Scientist: The target is a DUF6932 family protein from Phascolarctobacterium succinatutens: MNLLFNEIGNLPPERYEMTFNEAKTFFVDAFPDSETRLENWNCFIEYVKNLITLGINDMQIWIDGSFVTDKINPNDIDCVLYISVKLLNSLNKQQRSILSNVLVPQKRETHELIKQAFHTDPYLLLDVKDCPEHLNYHEIVKMKEYWEGWWGHDRQGNAKGYIILSVKGGRRQ

The starting minibinder is: PFEYVLKFLQSLYQIANSSGNSSRSEAIRKVVKLLKKAKKKSSDDDDDDDDDDDFSFFFFIFFFRPR

A model of the two together, with the target as the first chain:
């Protein structure tokens, strides 16, 4: 895969499915002068391992923000965790408590602590394909469309790309 | 699951502490407190409300965080 940033520093407007090794190559190893990218990546990898160990053994992780631009020193890794409703509903009480209060918290002050600890700014997006009878099915599908549109453009409205990583069977792909 | 998450946080704490990053090490310490509180909360048999937990979990993880 040959990735080139455009004139404003964005990826061309595509959804780039890649392996974790490819992402490290393109966004960490390719930036030898960066003071932040290796640490951000290593912290993000530990965050992903914590999710897997907790029981999130299948998911997509969409990565956006300055990490997937030509910025030399991004502060963190912005990501969306795209996880099936069936998987989330299969978690026991302890797993749900740790997920919702610690790893993907809703409270702003707690979210800032996770960002400082893991250099990762995560959002959860429900995948409802395996639960079409879900009470909020249509609202969740619309939220996915919102995220896809949001991540296809930067804050100035310029089209941009983002990357997609996968965990399958508890293994980072 | 609690023990593995705690182990990872303690590892990150050692790295942050040895590099002198006091703001990160303090944040990790606070996350460890949240983890212990979350474990304690999940083991409380008197307040086991599975329907509310599932409903709350769904709605909290569905909403966007303000920027």
């Amino acid at each position: 895969m040959n990735l080139l940033f455009n004139e404003i520093g964005n990826l061309p407007p595509e959804r780039y499915e890649m392996t974790f090794n490819e992402a490290k190559t393109f966004f960490v190893d390719a930036f030898p002068d960066s003071e932040t990218r290796l640490e951000n990546w290593n912290c993000f990898i530990e965050y992903v391992k914590n999710l897997i160990t907790l029981g999130i053994n299948d998911m997509q992780i969409w990565i956006d923000g300055s990490f997937v631009t030509d910025k030399i020193n991004p502060n963190d890794i912005d990501c969306v965790l795209y996880i099936s409703v069936k998987l989330l509903n299969s978690l026991n009480k302890q797993q749900r408590s740790i997920l919702s209060n610690v790893l993907v918290p809703q409270k702003r002050e707690t979210h800032e602590l996770i960002k400082q600890a893991f250099h990762t700014d995560p959002y959860l997006l429900l995948d409802v394909k395996d639960c079409p009878e879900h009470l909020n099915y249509h609202e969740i599908v619309k939220m996915k469309e919102y995220w896809e549109g949001w991540w296809g453009h930067d804050r100035q409205g310029n089209a941009k790309g983002y990357i997609i990583l996968s965990v399958k069977g508890g293994r980072r792909q | 699951p609690f023990e593995y998450v705690l182990k990872f946080l303690q590892s990150l704490y050692q790295i942050a502490n040895s590099s002198g990053n006091s703001s990160r090490s303090e944040a990790i310490r606070k996350v460890v407190k949240l983890l212990k509180k979350a474990k304690k909360k999940s083991s409380d048999d008197d307040d086991d409300d599975d329907d509310d937990d599932d409903f709350s979990f769904f709605f909290f993880i569905f909403f966007f965080r303000p920027r």

All structures and changes in binding here are predictions, not measurements.

The first variant has Asn21→Lys in a binder loop and Lys39→Asn in helix 2. Is predicted binding up, down or flat?

Colleague: Up. The starting design has no reliable placement on the target, but this variant does. Binder Lys21 forms a salt bridge with target Glu39, which neutral asparagine cannot do, and binder Asn39 hydrogen-bonds to target Gln94. Either could account for the gain, and both carry forward into the running best.

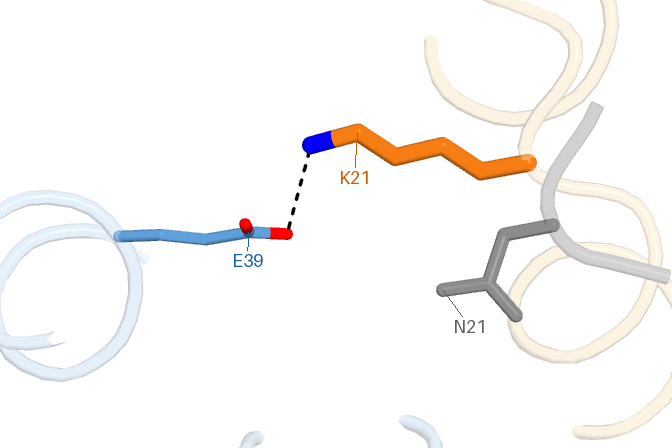
Asn21→Lys beside target Glu39, with the old side chain gray, the new one orange and the target's residues blue. The close-ups each come from a single predicted structure, whose polar contacts are dashed; the text follows the consensus of the predictions, so the two can differ.

Scientist: Do Leu12→Val in helix 1 and Phe64→Met in the tail make it a weaker binder?

Colleague: No, predicted binding is about unchanged. The binder shifts, and its position 12 trades target Phe118 for Glu46. Met64 rests against target Trp147 and Trp150, whereas phenylalanine only grazes Leu124 and His134. New contacts also appear elsewhere, yet bring no net benefit, so neither substitution stays.

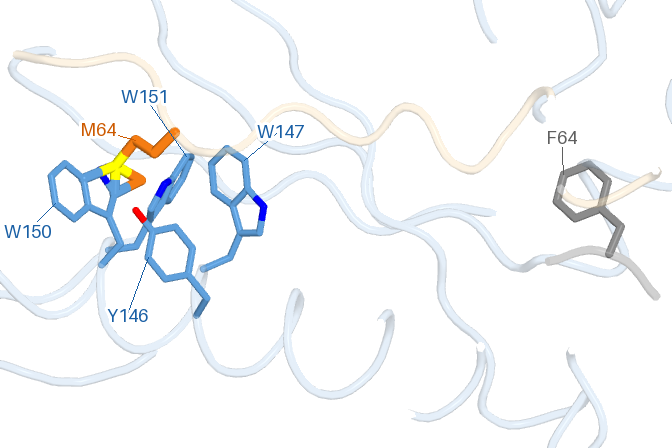
Phe64→Met with target Tyr146, Trp147, Trp150 and Trp151, the old binder laid onto the new pose.

Scientist: Does the variant with Leu12→Tyr and Asp50→Glu, in the acidic loop, bind less well than the running best?

Colleague: No, it is predicted to bind far better. Like leucine, Tyr12 lies against target Phe118, but it also reaches target Glu46 and hydrogen-bonds to the backbone of Ala117. The pose moves, and binder Arg24 swaps its own bond to that backbone for a salt bridge with target Glu39. Position 50 has no lasting contact either way, so tyrosine is the likelier cause, though it isn't tested alone. Both are kept.

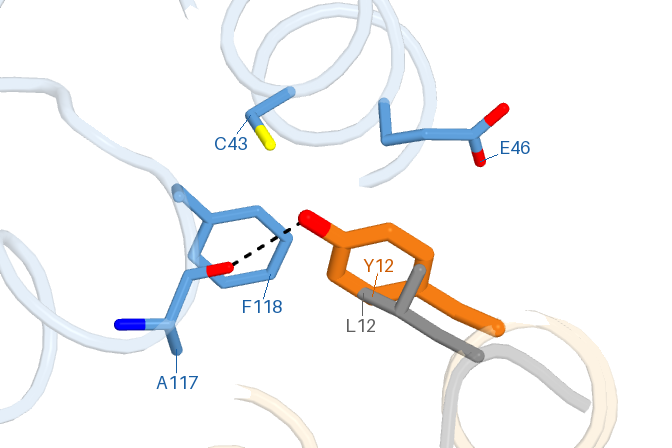
Leu12→Tyr among target Cys43, Glu46, Ala117 and Phe118.

Scientist: Would Tyr12→Phe, with Arg65→Asp in the tail, bind better or worse than the running best?

Colleague: Far worse, by prediction, with no dependable pose. Phenylalanine keeps the ring but lacks the hydroxyl that can bond to the backbone of target Ala117. That loss may matter, but so may reversing the charge of binder Arg65, even though it has no steady partner at this stage. Both are dropped.

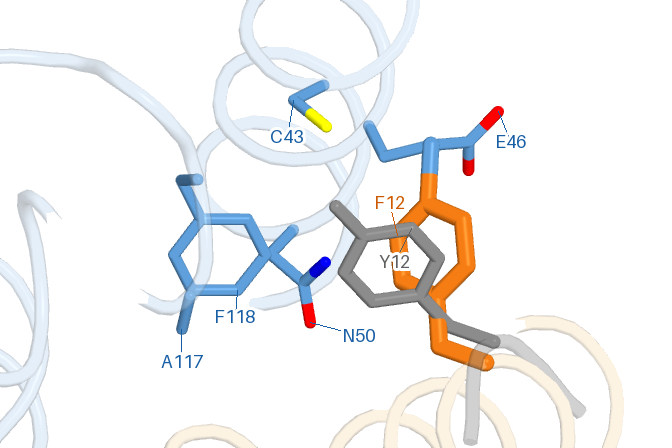
Tyr12→Phe with target Cys43, Glu46, Asn50, Ala117 and Phe118.

Scientist: Up, down or flat after Arg24→Ile and Val31→Leu, both in helix 2?

Colleague: Sharply down in the prediction, so neither is kept. In the running best, Arg24 pairs with target Glu39 and leans on Cys43 and Ala117, while Val31 just brushes target Val102, Leu113, Ile114 and Ala117. Isoleucine cannot make that salt bridge, which is a plausible cause, but the variant has no trustworthy placement and this pair alone cannot separate the two effects.

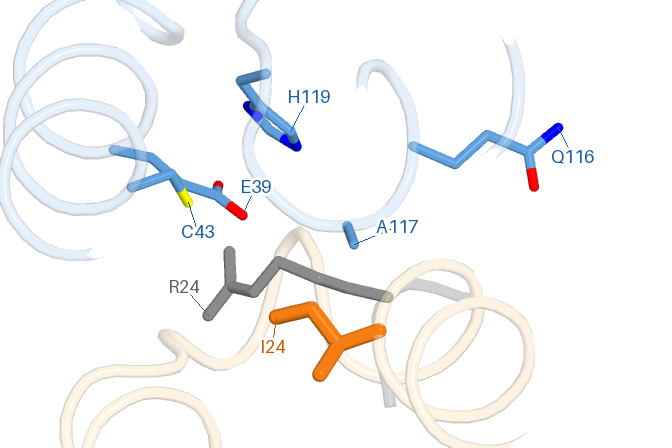
Arg24→Ile with target Glu39, Cys43, Gln116, Ala117 and His119, the variant laid onto the earlier pose.

Scientist: Do Leu9→Asn in helix 1 and Phe55→Tyr in helix 3 weaken binding?

Colleague: Yes, modelled binding is much weaker, and the pose becomes uncertain. Beforehand, Leu9 lightly touches target Asn50 and Phe118, and Phe55 sits against target Leu88, Arg96 and Leu99. Both substitutions add polarity at hydrophobic positions, which could disturb the interface or the binder's own fold. Both are discarded.

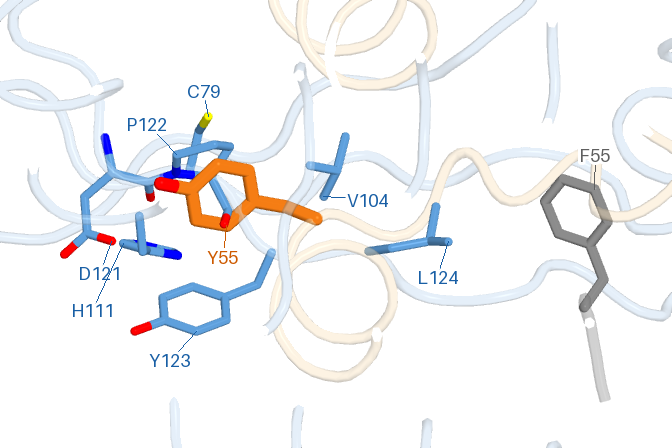
Phe55→Tyr with target residues including Cys79, Val104, Tyr123 and Leu124, the variant laid onto the earlier pose.

Scientist: Does Pro1→Arg, at the binder's amino terminus, bind less well than the running best?

Colleague: Yes, far less well, as computed. Proline nestles against target Leu54 and Gln95, and with arginine no convincing pose emerges. A compact, nonpolar ring seems to suit that spot better than a long, charged chain, so Pro1 stays.

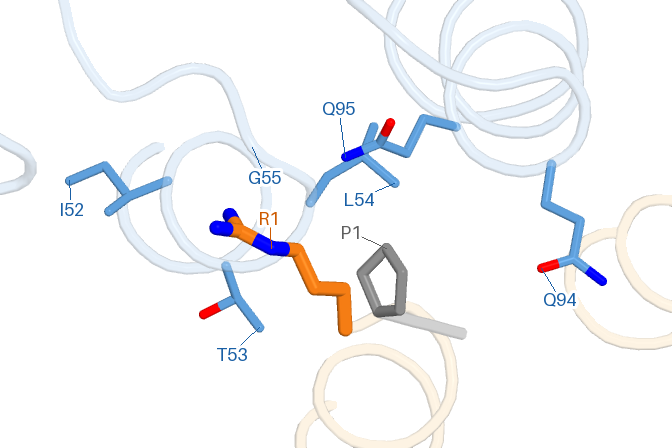
Pro1→Arg near target Thr53, Leu54, Gln94 and Gln95.

Scientist: Would Asn39→Asp in helix 2, with Asp49→Gln in the acidic loop, bind better or worse?

Colleague: Much worse is the prediction, and the binder loses its clear placement. Binder Asn39 hydrogen-bonds to target Gln94, while Asp49 has no regular partner. Aspartate at 39 removes a hydrogen-bond donor and adds a negative charge, which might spoil that bond, although an indirect effect from position 49 remains possible. Neither carries forward.

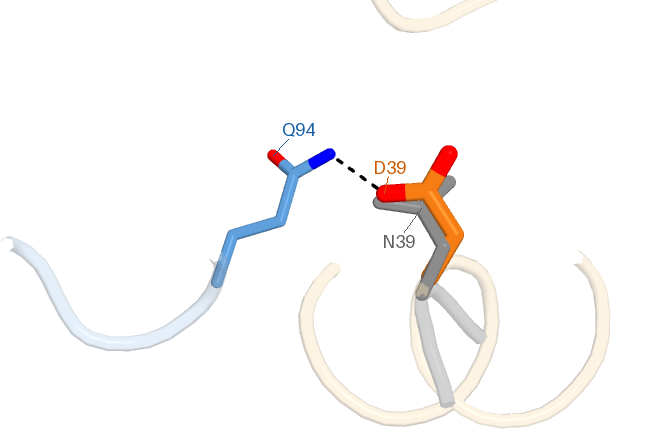
Asn39→Asp beside target Gln94.

Scientist: Next come Leu34→Gly in helix 2 and Asp52→Asn in the acidic loop. Up, down or flat?

Colleague: Predicted binding is far down, without a reliable pose, so both are rejected. Leu34 rests on target Thr110, and Asp52 only skims target Arg96. Glycine removes the packing side chain and tends to destabilize helices, making it the stronger suspect of the two.

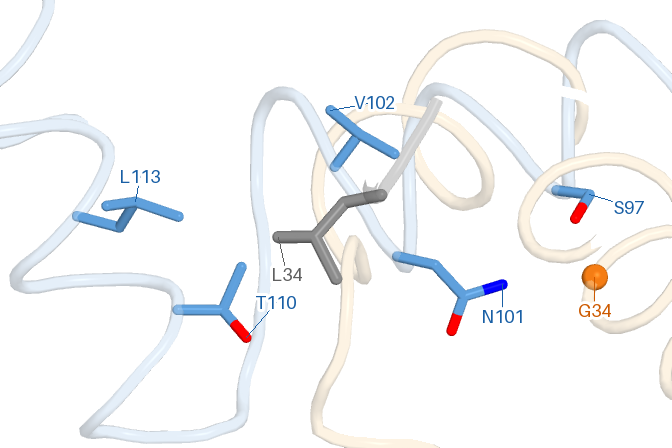
Leu34→Gly with target Ser97, Asn101, Val102, Thr110 and Leu113, the variant laid onto the earlier pose.

Scientist: Does Phe8→Tyr, in helix 1, make this a weaker binder?

Colleague: No, expected binding is about the same. The pose shifts, but either ring lies against target Thr53. The added hydroxyl apparently finds nothing useful to do, and the running best stands.

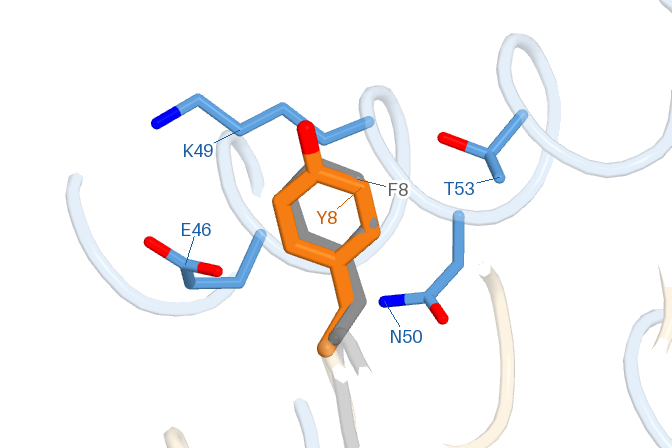
Phe8→Tyr with target Glu46, Lys49, Asn50 and Thr53.

Scientist: Does Val31→Leu, now paired with Phe60→Leu in helix 3, bind less well than the running best?

Colleague: No, it is predicted to bind better, and both are kept. Leu31 settles against target Leu113 and Ile114, which the shorter valine scarcely reaches. As the pose adjusts, binder Tyr4 meets target Thr53 and binder Ala27 meets target Leu113. Position 60 merely loses a faint contact with target Asn136, so fuller hydrophobic packing at 31 is the likelier explanation. This also points to Arg24→Ile as the trouble in the earlier pairing.

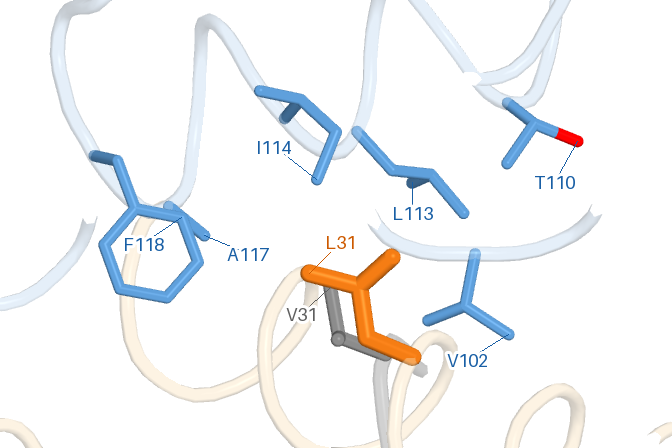
Val31→Leu among target Val102, Thr110, Leu113, Ile114, Ala117 and Phe118.

Scientist: Would Val5→Thr, in helix 1, bind better or worse?

Colleague: Far worse in the model, so valine stays. Val5 fits against target Thr53 and Leu54, whereas threonine holds no steady contact. The binder moves, its Pro1 leaving target Leu54 and its Phe2 leaving target Ile98, although its Phe8 picks up target Asn50. Threonine is nearly valine's shape, which suggests that the problem is a hydroxyl replacing a methyl on a nonpolar patch.

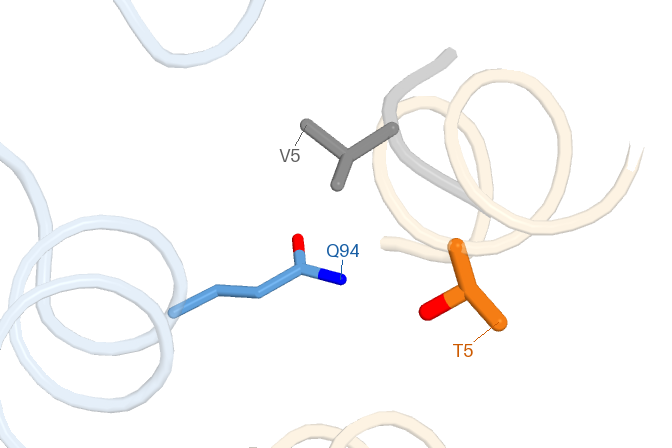
Val5→Thr with target Gln94, the old binder laid onto the new pose.

Scientist: Is binding up, down or flat after Phe8→Arg?

Colleague: Up, by prediction, and this becomes the running best. Where phenylalanine simply rests on target Thr53, arginine hydrogen-bonds to it, forms a salt bridge with target Glu46 and lies along Lys49 and Asn50. These gains seem to outweigh the like charge of Lys49. Elsewhere, binder Arg24 bonds to target His119, and binder Phe57 and Ile61 meet target Ser100 and Leu124 respectively, while binder Tyr4 leaves Thr53. Since tyrosine brings no gain here, charge and reach probably matter more than polarity alone.

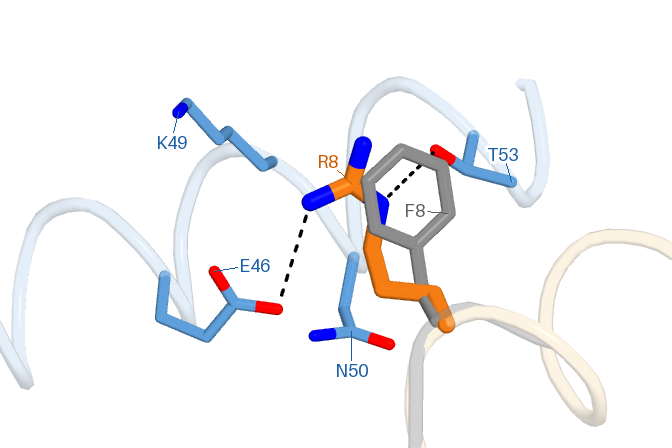
Phe8→Arg with target Glu46, Lys49, Asn50 and Thr53.

Scientist: Does Leu35→Thr, in helix 2, weaken the binder?

Colleague: Yes, predicted binding is weaker, and leucine is retained. Both side chains touch target Ile98, so the local contact doesn't explain it. Farther away, binder Arg24 loses its packing against target Glu39 and its bond to His119, and binder Arg65 loses a bond to the backbone of target Cys79. Threonine is smaller and less favorable in helices, which might unsettle the wider fit.

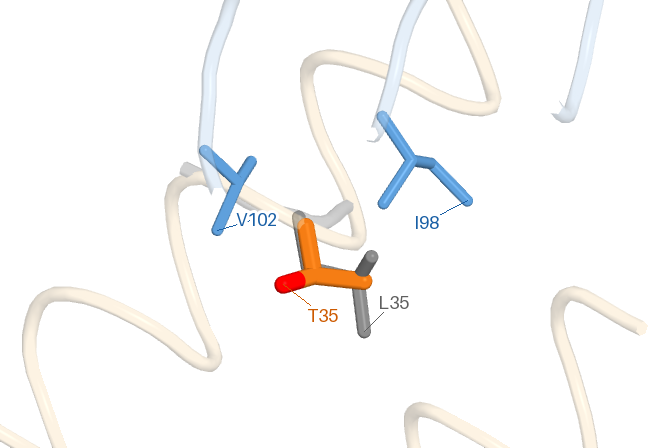
Leu35→Thr beside target Ile98 and Val102.

Scientist: Does the variant with Pro1→Ala and Phe64→Gly, at opposite ends of the binder, bind less well?

Colleague: No, about as well, as modelled. Ala1 keeps target Leu54 but loses Gln95, so a small nonpolar residue appears tolerable where arginine is not. Gly64 gives up target Gln106 and grazes Trp147. Binder Pro66 gains target Trp150 and binder Arg67 pairs with target Asp78, while binder Ile61 and Arg65 lose contacts. The changes may cancel out, and neither substitution is adopted.

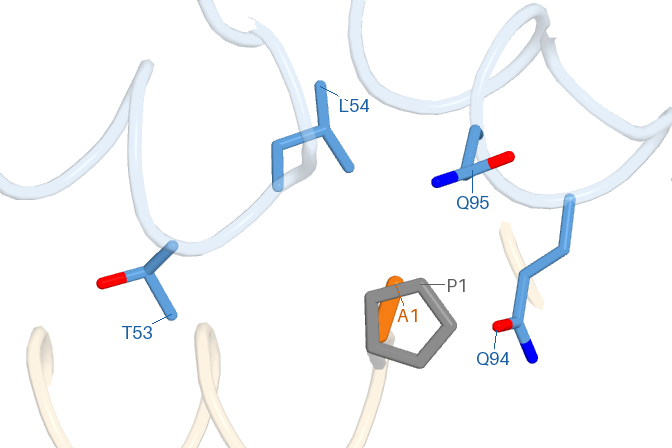
Pro1→Ala near target Thr53, Leu54, Gln94 and Gln95.

Scientist: Would Ser42→Ala in helix 2, with Phe62→Met in helix 3, bind better or worse?

Colleague: Neither; the prediction is about the same. Alanine touches target Lys93 and Gln94 just as serine does. Met62 lacks phenylalanine's contact with target Met143 and only brushes Gln106 and Tyr123. Binder Phe55 gains target Leu88, while binder Arg24 and Arg65 lose their bonds to target His119 and Cys79, so those bonds seem dispensable. The running best is unchanged.

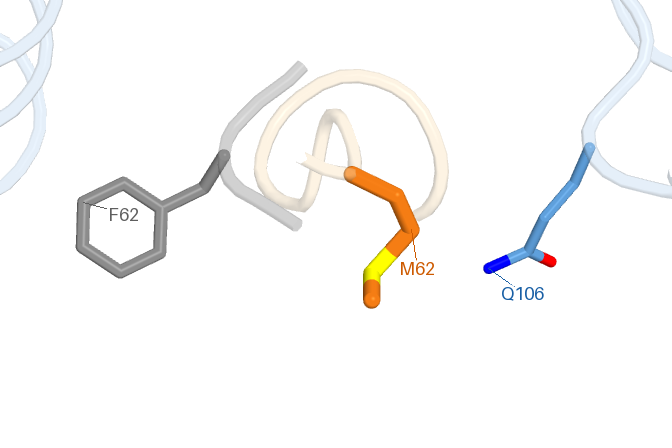
Phe62→Met with target Gln106, the old binder laid onto the new pose.

Scientist: Which design is best overall?

Colleague: The one carrying Phe8→Arg, Leu12→Tyr, Asn21→Lys, Val31→Leu, Lys39→Asn, Asp50→Glu and Phe60→Leu. It has a confidently modelled interface and is predicted to bind far better than the start. Its sequence is: PFEYVLKRLQSYYQIANSSGKSSRSEAIRKLVKLLKKANKKSSDDDDDDEDDDDFSFFFLIFFFRPR

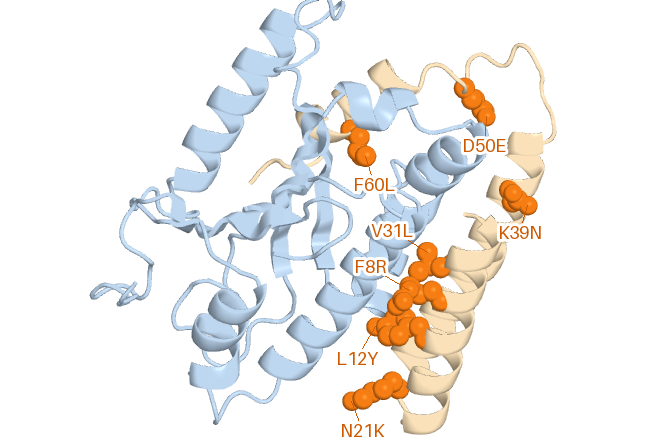
The whole final complex, with the target pale blue, the binder pale orange and the side chains that differ from the start as orange spheres.

Scientist: So what does this target want from a binder?

Colleague: The predictions favor positive side chains facing its glutamates: binder Arg8 at target Glu46, and binder Lys21 and Arg24 at target Glu39. They favor tyrosine at binder position 12, joining ring packing on target Phe118 with a bond to the Ala117 backbone, and a neutral amide at binder position 39 for target Gln94.

They also favor nonpolar packing: binder Pro1 and Val5 around target Leu54, Leu31 on target Leu113 and Ile114, Leu34 on target Thr110, and Leu35 on target Ile98. Helix 3 and the tail extend the interface, with binder Arg65 bridging to target Asp64 and Asp78, though binder positions 62 and 64 appear tolerant.

The clearest things to avoid in the binder are threonine at 5 or 35 and arginine at 1. Paired substitutions warn, less certainly, against losing the Tyr12 hydroxyl or the Arg24 charge, placing glycine at 34 or aspartate at 39, and adding polarity at 9 or 55.